Student: The target is a carboxypeptidase regulatory-like domain-containing protein from Planctomycetes bacterium Pan216: MKGLARRRVVGLLLLGLALPACGELMQPSTYPVSGTVTYNGDPLREGVITFHPDNGRAAYGRIKNGHIVDVTTFREGDGALPGHHRVVIEASTEDPNDPFNSFSMLPIEYASPGTSGLEAELTSARGNTLSFELTDREQ

The starting binder is a nanobody: EVQLVESGGGLVQAGESLRLSCAASGSLTGATAAGWYRQPPGKQREGVAAILFLNRLVYAESVKGRFAISKANAKNTVYLQMNSLRPEDTAVYYCKVNIGRTQYWGQGTQVTVSS

Predicted structure:
């Protein structure tokens, strides 16, 4: 993997980026992602969401007041790769009795792509708007 | 079940440094808290330093600027670098990790700082 070519960002410094195969590597296209997350029917106030594609780089976003925002793969806010993703959602709350501790608000299964059961099919069309309704799970 | 094993304690002179390690038997991915507590002789256990959700660092006022907490997820290990040690830092130091809805504690390692 060593093509040159990357070109675009530094140099241009402006030519950007990353690196492989034959010829110059191009950063793959990503597409906006938005949506909502609830836990037991209530908007999830704060959290982190990760989109793990079958192939390629994962995207990371934040959850604020039940809304998925700032989903990022390569450049801030650029969204996620198209295709099938396994999704991870994590949220925590402070321990009121111990400032050196915090607790997960969600069942641990949601923190792993192999156990979360959360999926998304993302497309190149605008409006990848998702809805995740999280619940307590049988332990 | 995750087991935590602390190491790196011992007897040192005031002003010296120690590095504590806490090795976990399982992945620390998904931990909402990883940190160190200590129990000085004759006193209640107190928090020392922690890495909380979103990598927010918390330190006890008495150790700020002298101690630094870190973790290496690839090694399932949490560290506490303790610089400029004082006799009042003498304690048994315990590692604690919160994974899912469960808290795990190590058995502790003794740190003794002689003047």
């Amino acid at each position: 993997m060593k093509g040159l070519a990357r070109r675009r960002v530094v140099g241009l410094l402006l030519l950007g980026l990353a690196l492989p195969a034959c010829g110059e590597l191009m950063q793959p296209s990503t597409y906006p992602v938005s949506g909502t997350v609830t836990y037991n029917g209530d908007p999830l106030r704060e959290g982190v969401i990760t989109f793990h594609p079958d192939n390629g780089r994962a995207a990371y976003g934040r959850i604020k007041n039940g809304h998925i925002v700032d989903v990022t793969t390569f450049r801030e806010g650029d969204g996620a790769l198209p295709g099938h993703h396994r999704v991870v959602i994590e949220a925590s709350t402070e321990d009121p009795n111990d400032p050196f501790n915090s607790f997960s608000m969600l069942p641990i299964e949601y923190a792993s792509p192999g156990t979360s059961g959360l999926e998304a099919e993302l497309t190149s069309a605008r409006g990848n708007t998702l809805s995740f309704e999280l619940t307590d799970r049988e332990q | 079940e995750v087991q935590l094993v602390e190491s790196g304690g011992g007897l040192v002179q005031a002003g010296e440094s120690l590095r504590l390690s806490c090795a976990a038997s399982g992945s620390l991915t998904g931990a909402t808290a990883a940190g160190w507590y200590r129990q000085p002789p004759g006193k209640q256990r107190e928090g020392v330093a922690a890495i909380l959700f979103l990598n927010r660092l918390v330190y006890a006022e008495s150790v700020k600027g002298r101690f630094a907490i870190s973790k290496a997820n690839a090694k399932n290990t949490v560290y506490l670098q303790m610089n400029s040690l004082r006799p009042e830092d003498t304690a048994v130091y315990y590692c604690k990790v919160n994974i899912g809805r469960t808290q795990y504690w190590g058995q502790g390692t003794q740190v003794t700082v002689s003047s």

Where do they meet?

Tutor: Around the target's Asp98 to Ile108 stretch and neighboring strands. The binder's Tyr37, Ala50 and Val58 meet target Phe100, Phe53 lies against the strand from Glu90 to Ser92, and Arg56 pairs with target Glu94. Numbering is sequential along each chain, without an antibody scheme. All structures and binding changes here are computed, and none is confirmed by measurement.

Student: Does the mutant with methionine in place of Leu52 hold the target more tightly?

Tutor: The prediction is yes. In CDR2, leucine touches target Asn101, while the longer, flexible methionine also reaches Phe100, which may help. The binder's Gly100 also gains a backbone hydrogen bond with target Ser104. Met52 is carried forward.

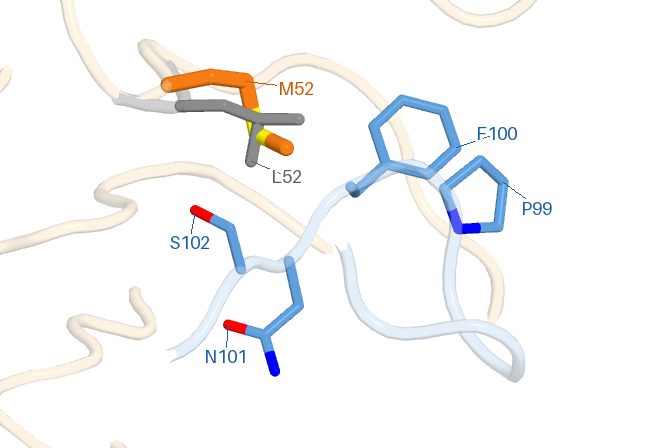
Methionine in place of Leu52 near target Phe100 and Asn101, with the old side chain gray, the new one orange and target residues blue. Only one of the repeated predictions is pictured each time, with dashes for its possible hydrogen bonds; the text counts only contacts that most of the models share.

Student: Should I prioritize glutamate in place of Gln103?

Tutor: There is no particular reason to; predicted binding is about unchanged. This CDR3 glutamine only grazes target Asp95, Asn101 and Phe103. Glutamate hydrogen-bonds to Asn101, but placing a charge near Asp95 may offset that. Gln103 stays.

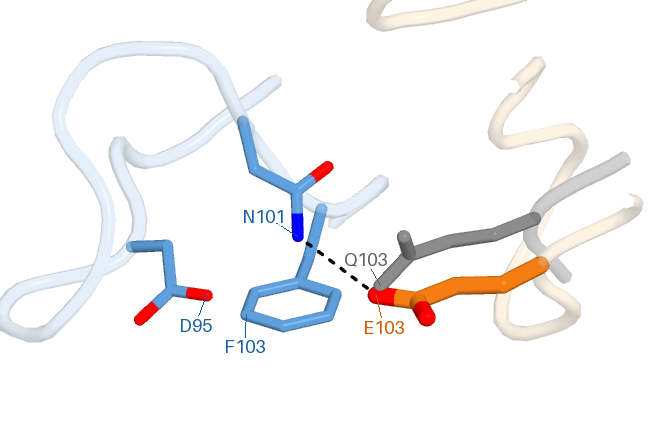
Glutamate in place of Gln103, with target Asp95, Asn101 and Phe103.

Student: If the binder carries phenylalanine in place of Met52, does binding get stronger?

Tutor: No, it is predicted to weaken greatly. The ring keeps methionine's contacts and adds target Ser102, but the binder's Thr32 loses its hydrogen bonds to Ser102 and its contact with Phe103. A rigid ring may displace this target segment, and new polar contacts elsewhere do not compensate.

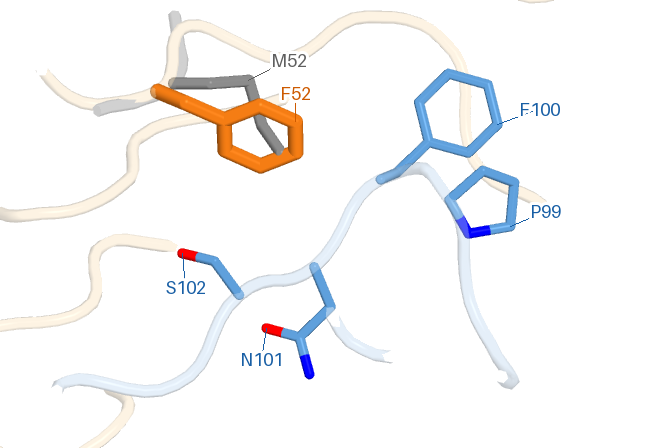
Phenylalanine in place of Met52, with target Pro99 through Ser102.

Student: Is tyrosine in place of Asn98, with threonine in place of Gln103, preferable to the best design so far?

Tutor: No, the best design so far is predicted to bind better. In CDR3, Asn98 hydrogen-bonds to the backbone of target Ser102 and touches Asn101 and Phe103. Tyrosine keeps only Phe103, and threonine makes no lasting contact. The binder's Lys96 and Gly100 lose hydrogen bonds too. A polar network seems disrupted, though neither substitution can be blamed alone.

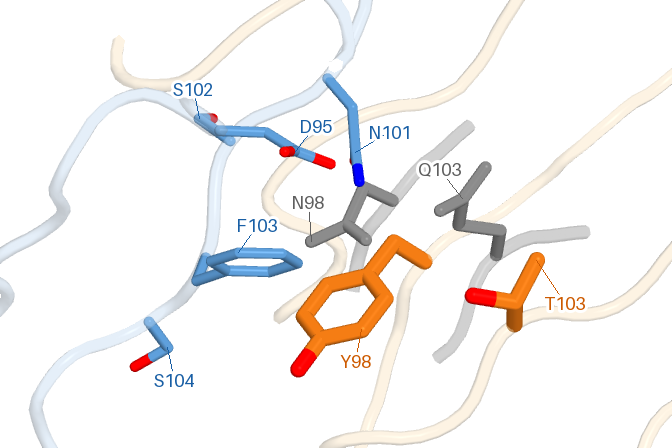
Tyrosine in place of Asn98 and threonine in place of Gln103, with target Asp95 and Asn101 through Ser104.

Student: Does histidine in place of Thr32 tighten the grip?

Tutor: Seemingly yes, in the model. This CDR1 threonine contacts target Ser102, Phe103 and Ser104. Histidine gives up the bond to Ser102's backbone but reaches Ser92, resting against it and hydrogen-bonding. Its polar ring plausibly bridges the two strands. The binder's Arg101 also gains hydrogen bonds. His32 joins Met52 in the best design so far.

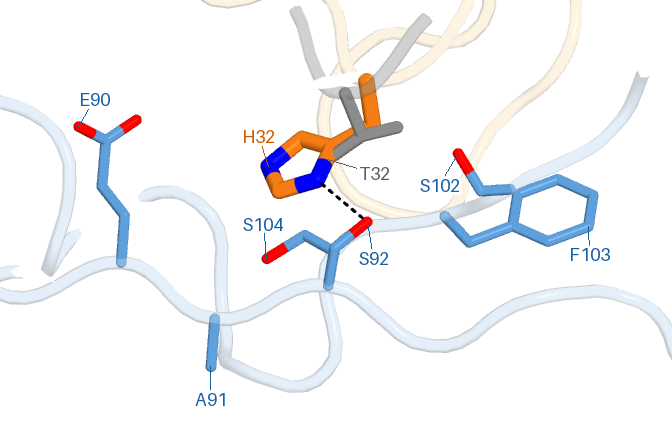
Histidine in place of Thr32, with target Glu90 through Ser92 and Ser102 through Ser104.

Student: Should I prioritize glutamate in place of Ala50?

Tutor: No, predicted binding falls. Both residues touch target Phe100 from CDR2, but glutamate puts a larger, charged group against a nonpolar ring, probably a poor fit. Despite new hydrogen bonds elsewhere, Met52 loses contact with target Asn101.

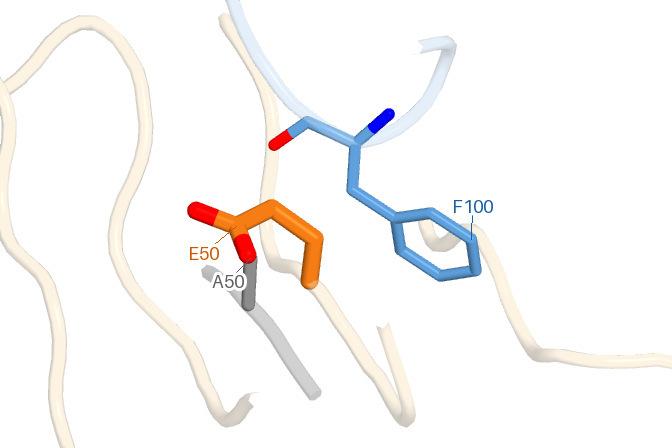
Glutamate in place of Ala50, beside target Phe100.

Student: Would threonine in place of Gly30 strengthen binding?

Tutor: No, it is expected to stay about the same. This CDR1 glycine has no stable contact, and threonine merely brushes target Glu90, apparently too little to matter. Gly30 stays.

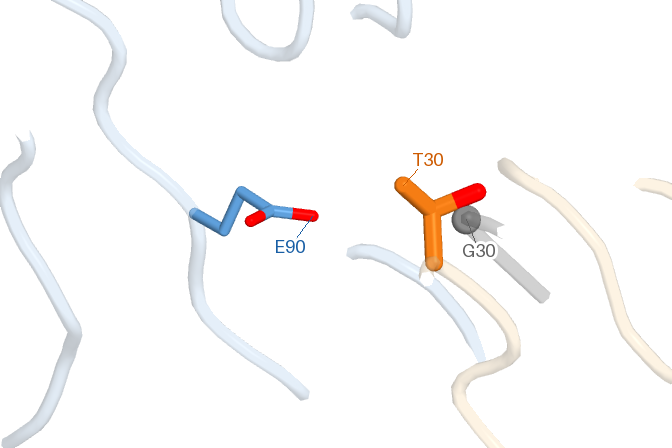
Threonine in place of Gly30, near target Glu90.

Student: Is threonine in place of Gly30 preferable when paired with phenylalanine in place of Arg101?

Tutor: No, the predictions favor the best design so far. In CDR3, Arg101 hydrogen-bonds to target Tyr39 and the Met105 backbone and forms a salt bridge with Asp136. Phenylalanine trades these for contact with Ser104 and Leu106. Thr30 again just brushes Glu90 and makes little difference alone, so that trade is the likely cost.

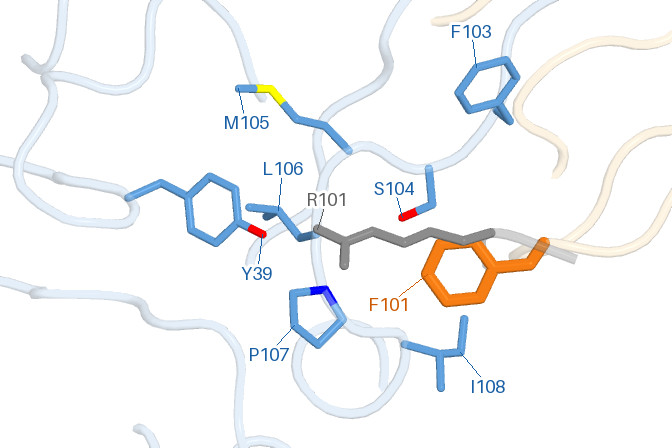
Phenylalanine in place of Arg101, with target Tyr39 and Phe103 through Ile108.

Student: Does phenylalanine in place of Arg101, with glutamate in place of Gln103, hold on more tightly?

Tutor: Seemingly not; the modelled grip loosens. Glu103 swaps contact with target Phe103 for a hydrogen bond to Asn101. The new ring touches only target Ser104, probably too little to repay arginine's lost polar bonds.

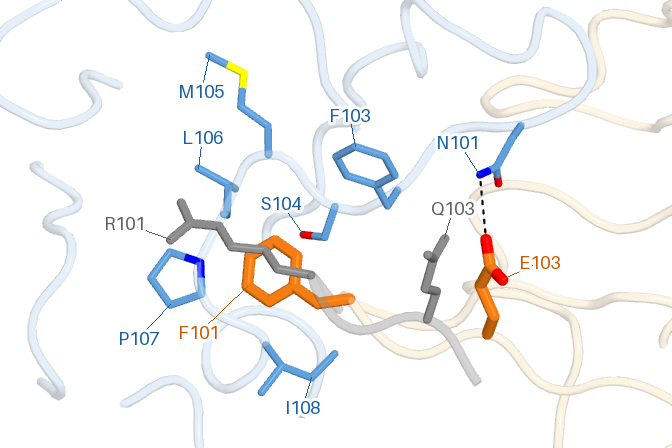
Phenylalanine in place of Arg101 and glutamate in place of Gln103, with target Asn101 and Phe103 through Ile108.

Student: Should I prioritize tyrosine in place of Ala50 with isoleucine in place of Arg101?

Tutor: No, predicted binding falls sharply. The model cannot place this mutant reliably, so there are no new contacts to interpret. Tyrosine may crowd target Phe100, and isoleucine cannot make arginine's polar bonds, but their effects cannot be separated.

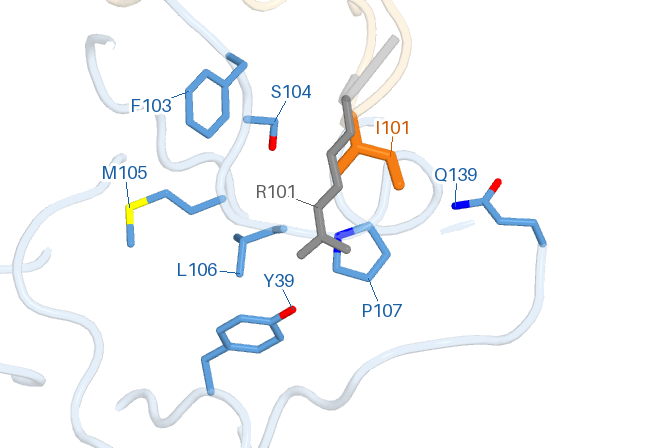
Isoleucine in place of Arg101, with target Tyr39, Phe103 through Pro107, and Gln139.

Student: Would isoleucine in place of Leu28 make binding stronger?

Tutor: No, predicted binding stays similar. Neither side chain engages the target consistently from this CDR1 position, so Leu28 stays.

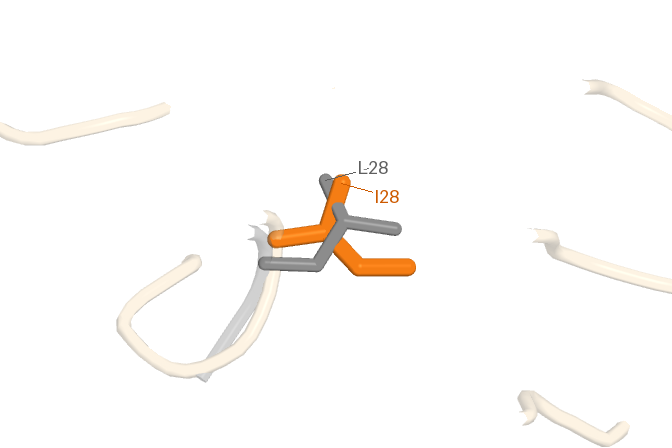
Isoleucine in place of Leu28, with no target residue close enough to be drawn.

Student: Is tryptophan in place of Gly100 preferable to the best design so far?

Tutor: No, the best design so far is expected to bind better. Tryptophan keeps glycine's backbone bond with target Ser104, adds a hydrogen bond to the Leu106 backbone, and lies against Ser104, Pro107 and Ile108. These contacts do not explain the loss; perhaps CDR3 needs glycine's freedom to bend.

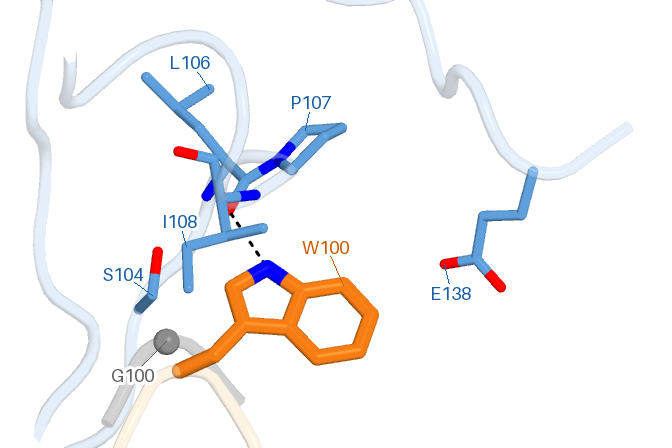
Tryptophan in place of Gly100, with target Ser104, Leu106, Pro107 and Ile108.

Student: Does asparagine in place of Ile99, with phenylalanine in place of Arg101, give a tighter hold?

Tutor: Yes, according to the prediction. Ile99 only skims target Ile108, and asparagine has no persistent contact. The ring gives up arginine's polar bonds but now settles against target Ser104, Pro107, Ile108 and Ala111, a largely nonpolar patch. The binder's Leu54 also picks up target Glu46.

Student: Why does phenylalanine fare differently here?

Tutor: In the earlier pairings it misses most of that patch. Replacing Ile99 may make room or reshape CDR3, but Asn99 never appears without another substitution in a direct comparison, so the credit goes to the pair. Both are carried forward.

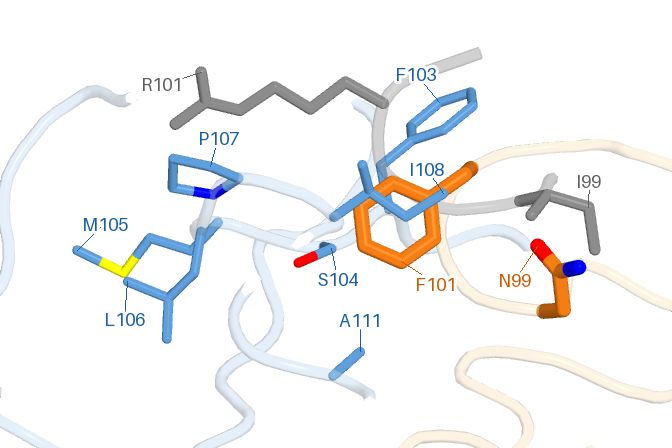
Asparagine in place of Ile99 and phenylalanine in place of Arg101, with target Phe103 through Ile108 and Ala111.

Student: Should I prioritize leucine in place of His32?

Tutor: No, predicted binding drops steeply. Leucine still touches target Phe103 and Ser104, adding Ile108 and a backbone bond to Ser102, but it loses Ser92 and its side chain cannot hydrogen-bond. The binder's Phe53, Leu54 and Lys96 lose contacts too. This serine-rich spot seems to want a polar side chain.

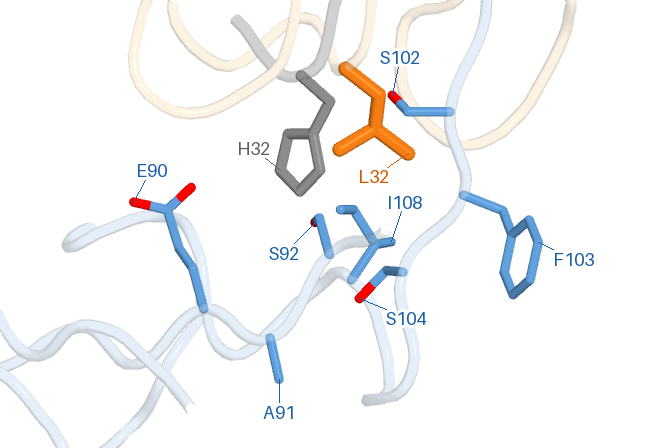
Leucine in place of His32, with target Ser92, Ser102 through Ser104, and Ile108.

Student: Would proline in place of Ala50 strengthen binding?

Tutor: No, it is predicted to weaken greatly, and no dependable arrangement of the complex emerges. Proline lacks a backbone amide hydrogen and may distort the strand that holds alanine against target Phe100.

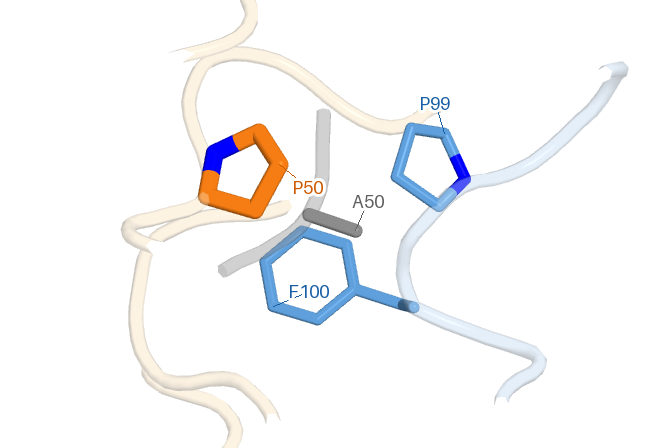
Proline in place of Ala50, with target Pro99 and Phe100.

Student: Is threonine in place of His32, with arginine in place of Phe101, preferable?

Tutor: No, the best design so far is predicted to bind better. Threonine bonds to target Ser102 again but loses Ser92. Arginine touches only Ile108, neither covering the ring's patch nor recovering its salt bridge. Either reversal may contribute.

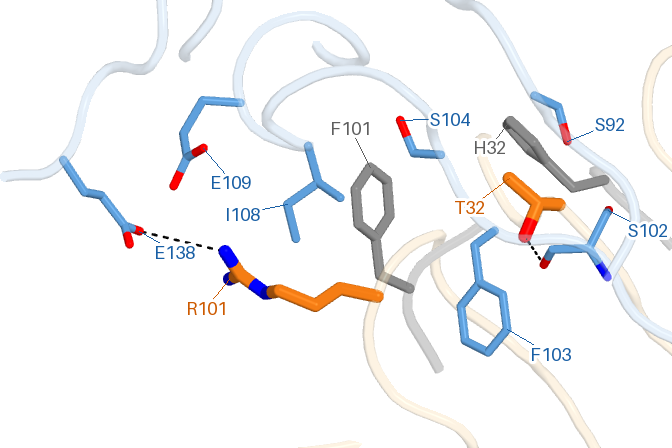
Threonine in place of His32 and arginine in place of Phe101, with target Ser92, Ser102 through Ser104, and Ile108.

Student: Does leucine in place of Met52 hold on more tightly?

Tutor: Seemingly not; the modelled grip stays similar. Leucine keeps target Asn101 but loses Phe100, and the binder's Arg56 loses its salt bridge. The contacts do not explain the tie, but methionine's earlier advantage appears to depend on the surrounding design. Met52 stays.

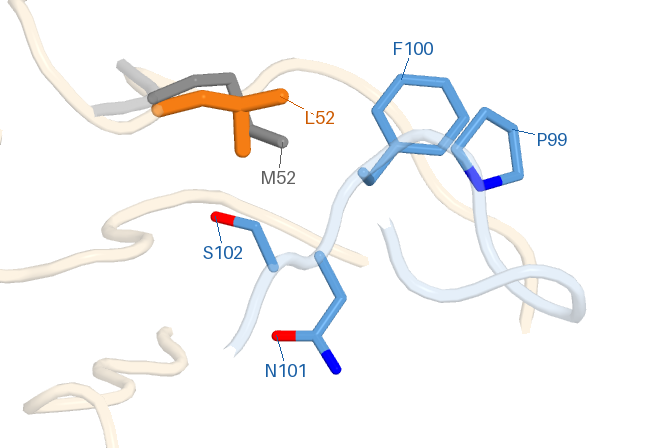
Leucine in place of Met52, with target Pro99 through Ser102.

Student: Should I prioritize tyrosine in place of Phe53 with arginine in place of Gly100?

Tutor: No, predicted binding falls a long way. In CDR2, tyrosine keeps phenylalanine's contacts with target Glu90, Ala91 and Ser92. Arginine touches target Ser104, Leu106 and Pro107 and pairs with Asp136, but glycine's backbone bond to Ser104 disappears, and the binder's His32 and Leu54 lose contacts. Bulk may again distort CDR3, though tyrosine could share the blame.

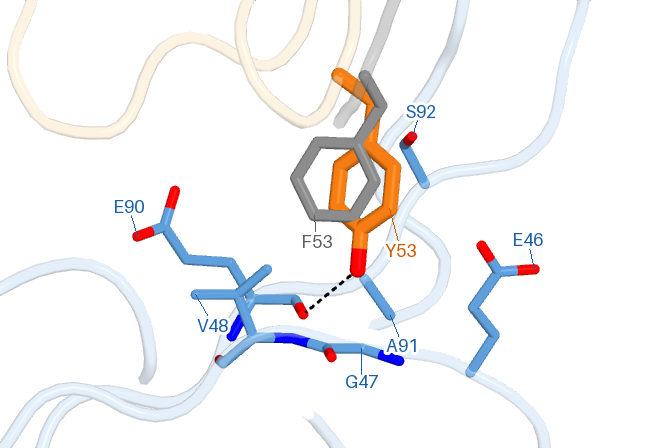
Tyrosine in place of Phe53, with target Glu46 through Val48 and Glu90 through Ser92.

Student: Which design is best overall?

Tutor: The one with His32, Met52, Asn99 and Phe101, predicted to bind far better than the start, with a confidently modelled interface: EVQLVESGGGLVQAGESLRLSCAASGSLTGAHAAGWYRQPPGKQREGVAAIMFLNRLVYAESVKGRFAISKANAKNTVYLQMNSLRPEDTAVYYCKVNNGFTQYWGQGTQVTVSS

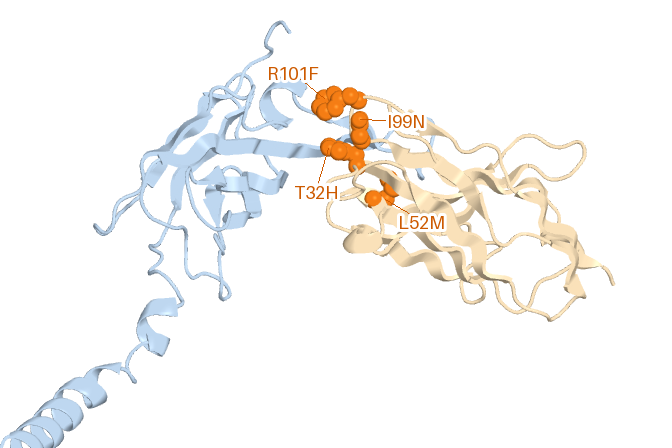
The whole final complex, with the target pale blue, the binder pale orange and side chains that differ from the start as orange spheres.

Student: So what does this target want from a binder?

Tutor: The predictions favor surrounding target Phe100 with the binder's Tyr37, Val58, a small Ala50 and an aliphatic residue at 52, either methionine or, in the final context, leucine. They favor histidine at 32, linking target Ser92 to the Ser102 strand, and phenylalanine at 101, paired with Asn99, covering target Pro107, Ile108 and Ala111.

The favored design also keeps Lys96 and Asn98 hydrogen-bonding to target Asn101, Gly100 bonding to the Ser104 backbone, Phe53 against the Glu90 strand, and Arg56 paired with target Glu94. The substitutions at binder positions 28 and 30, and glutamate at 103, offer little.

The predictions disfavor charge, proline and probably bulk at binder position 50, an aromatic ring at 52, leucine at 32, large side chains at 100, and phenylalanine at 101 while Ile99 remains. Extra contacts alone are a poor guide, especially when they cost hydrogen bonds along the target's Asn101 to Ser104 stretch.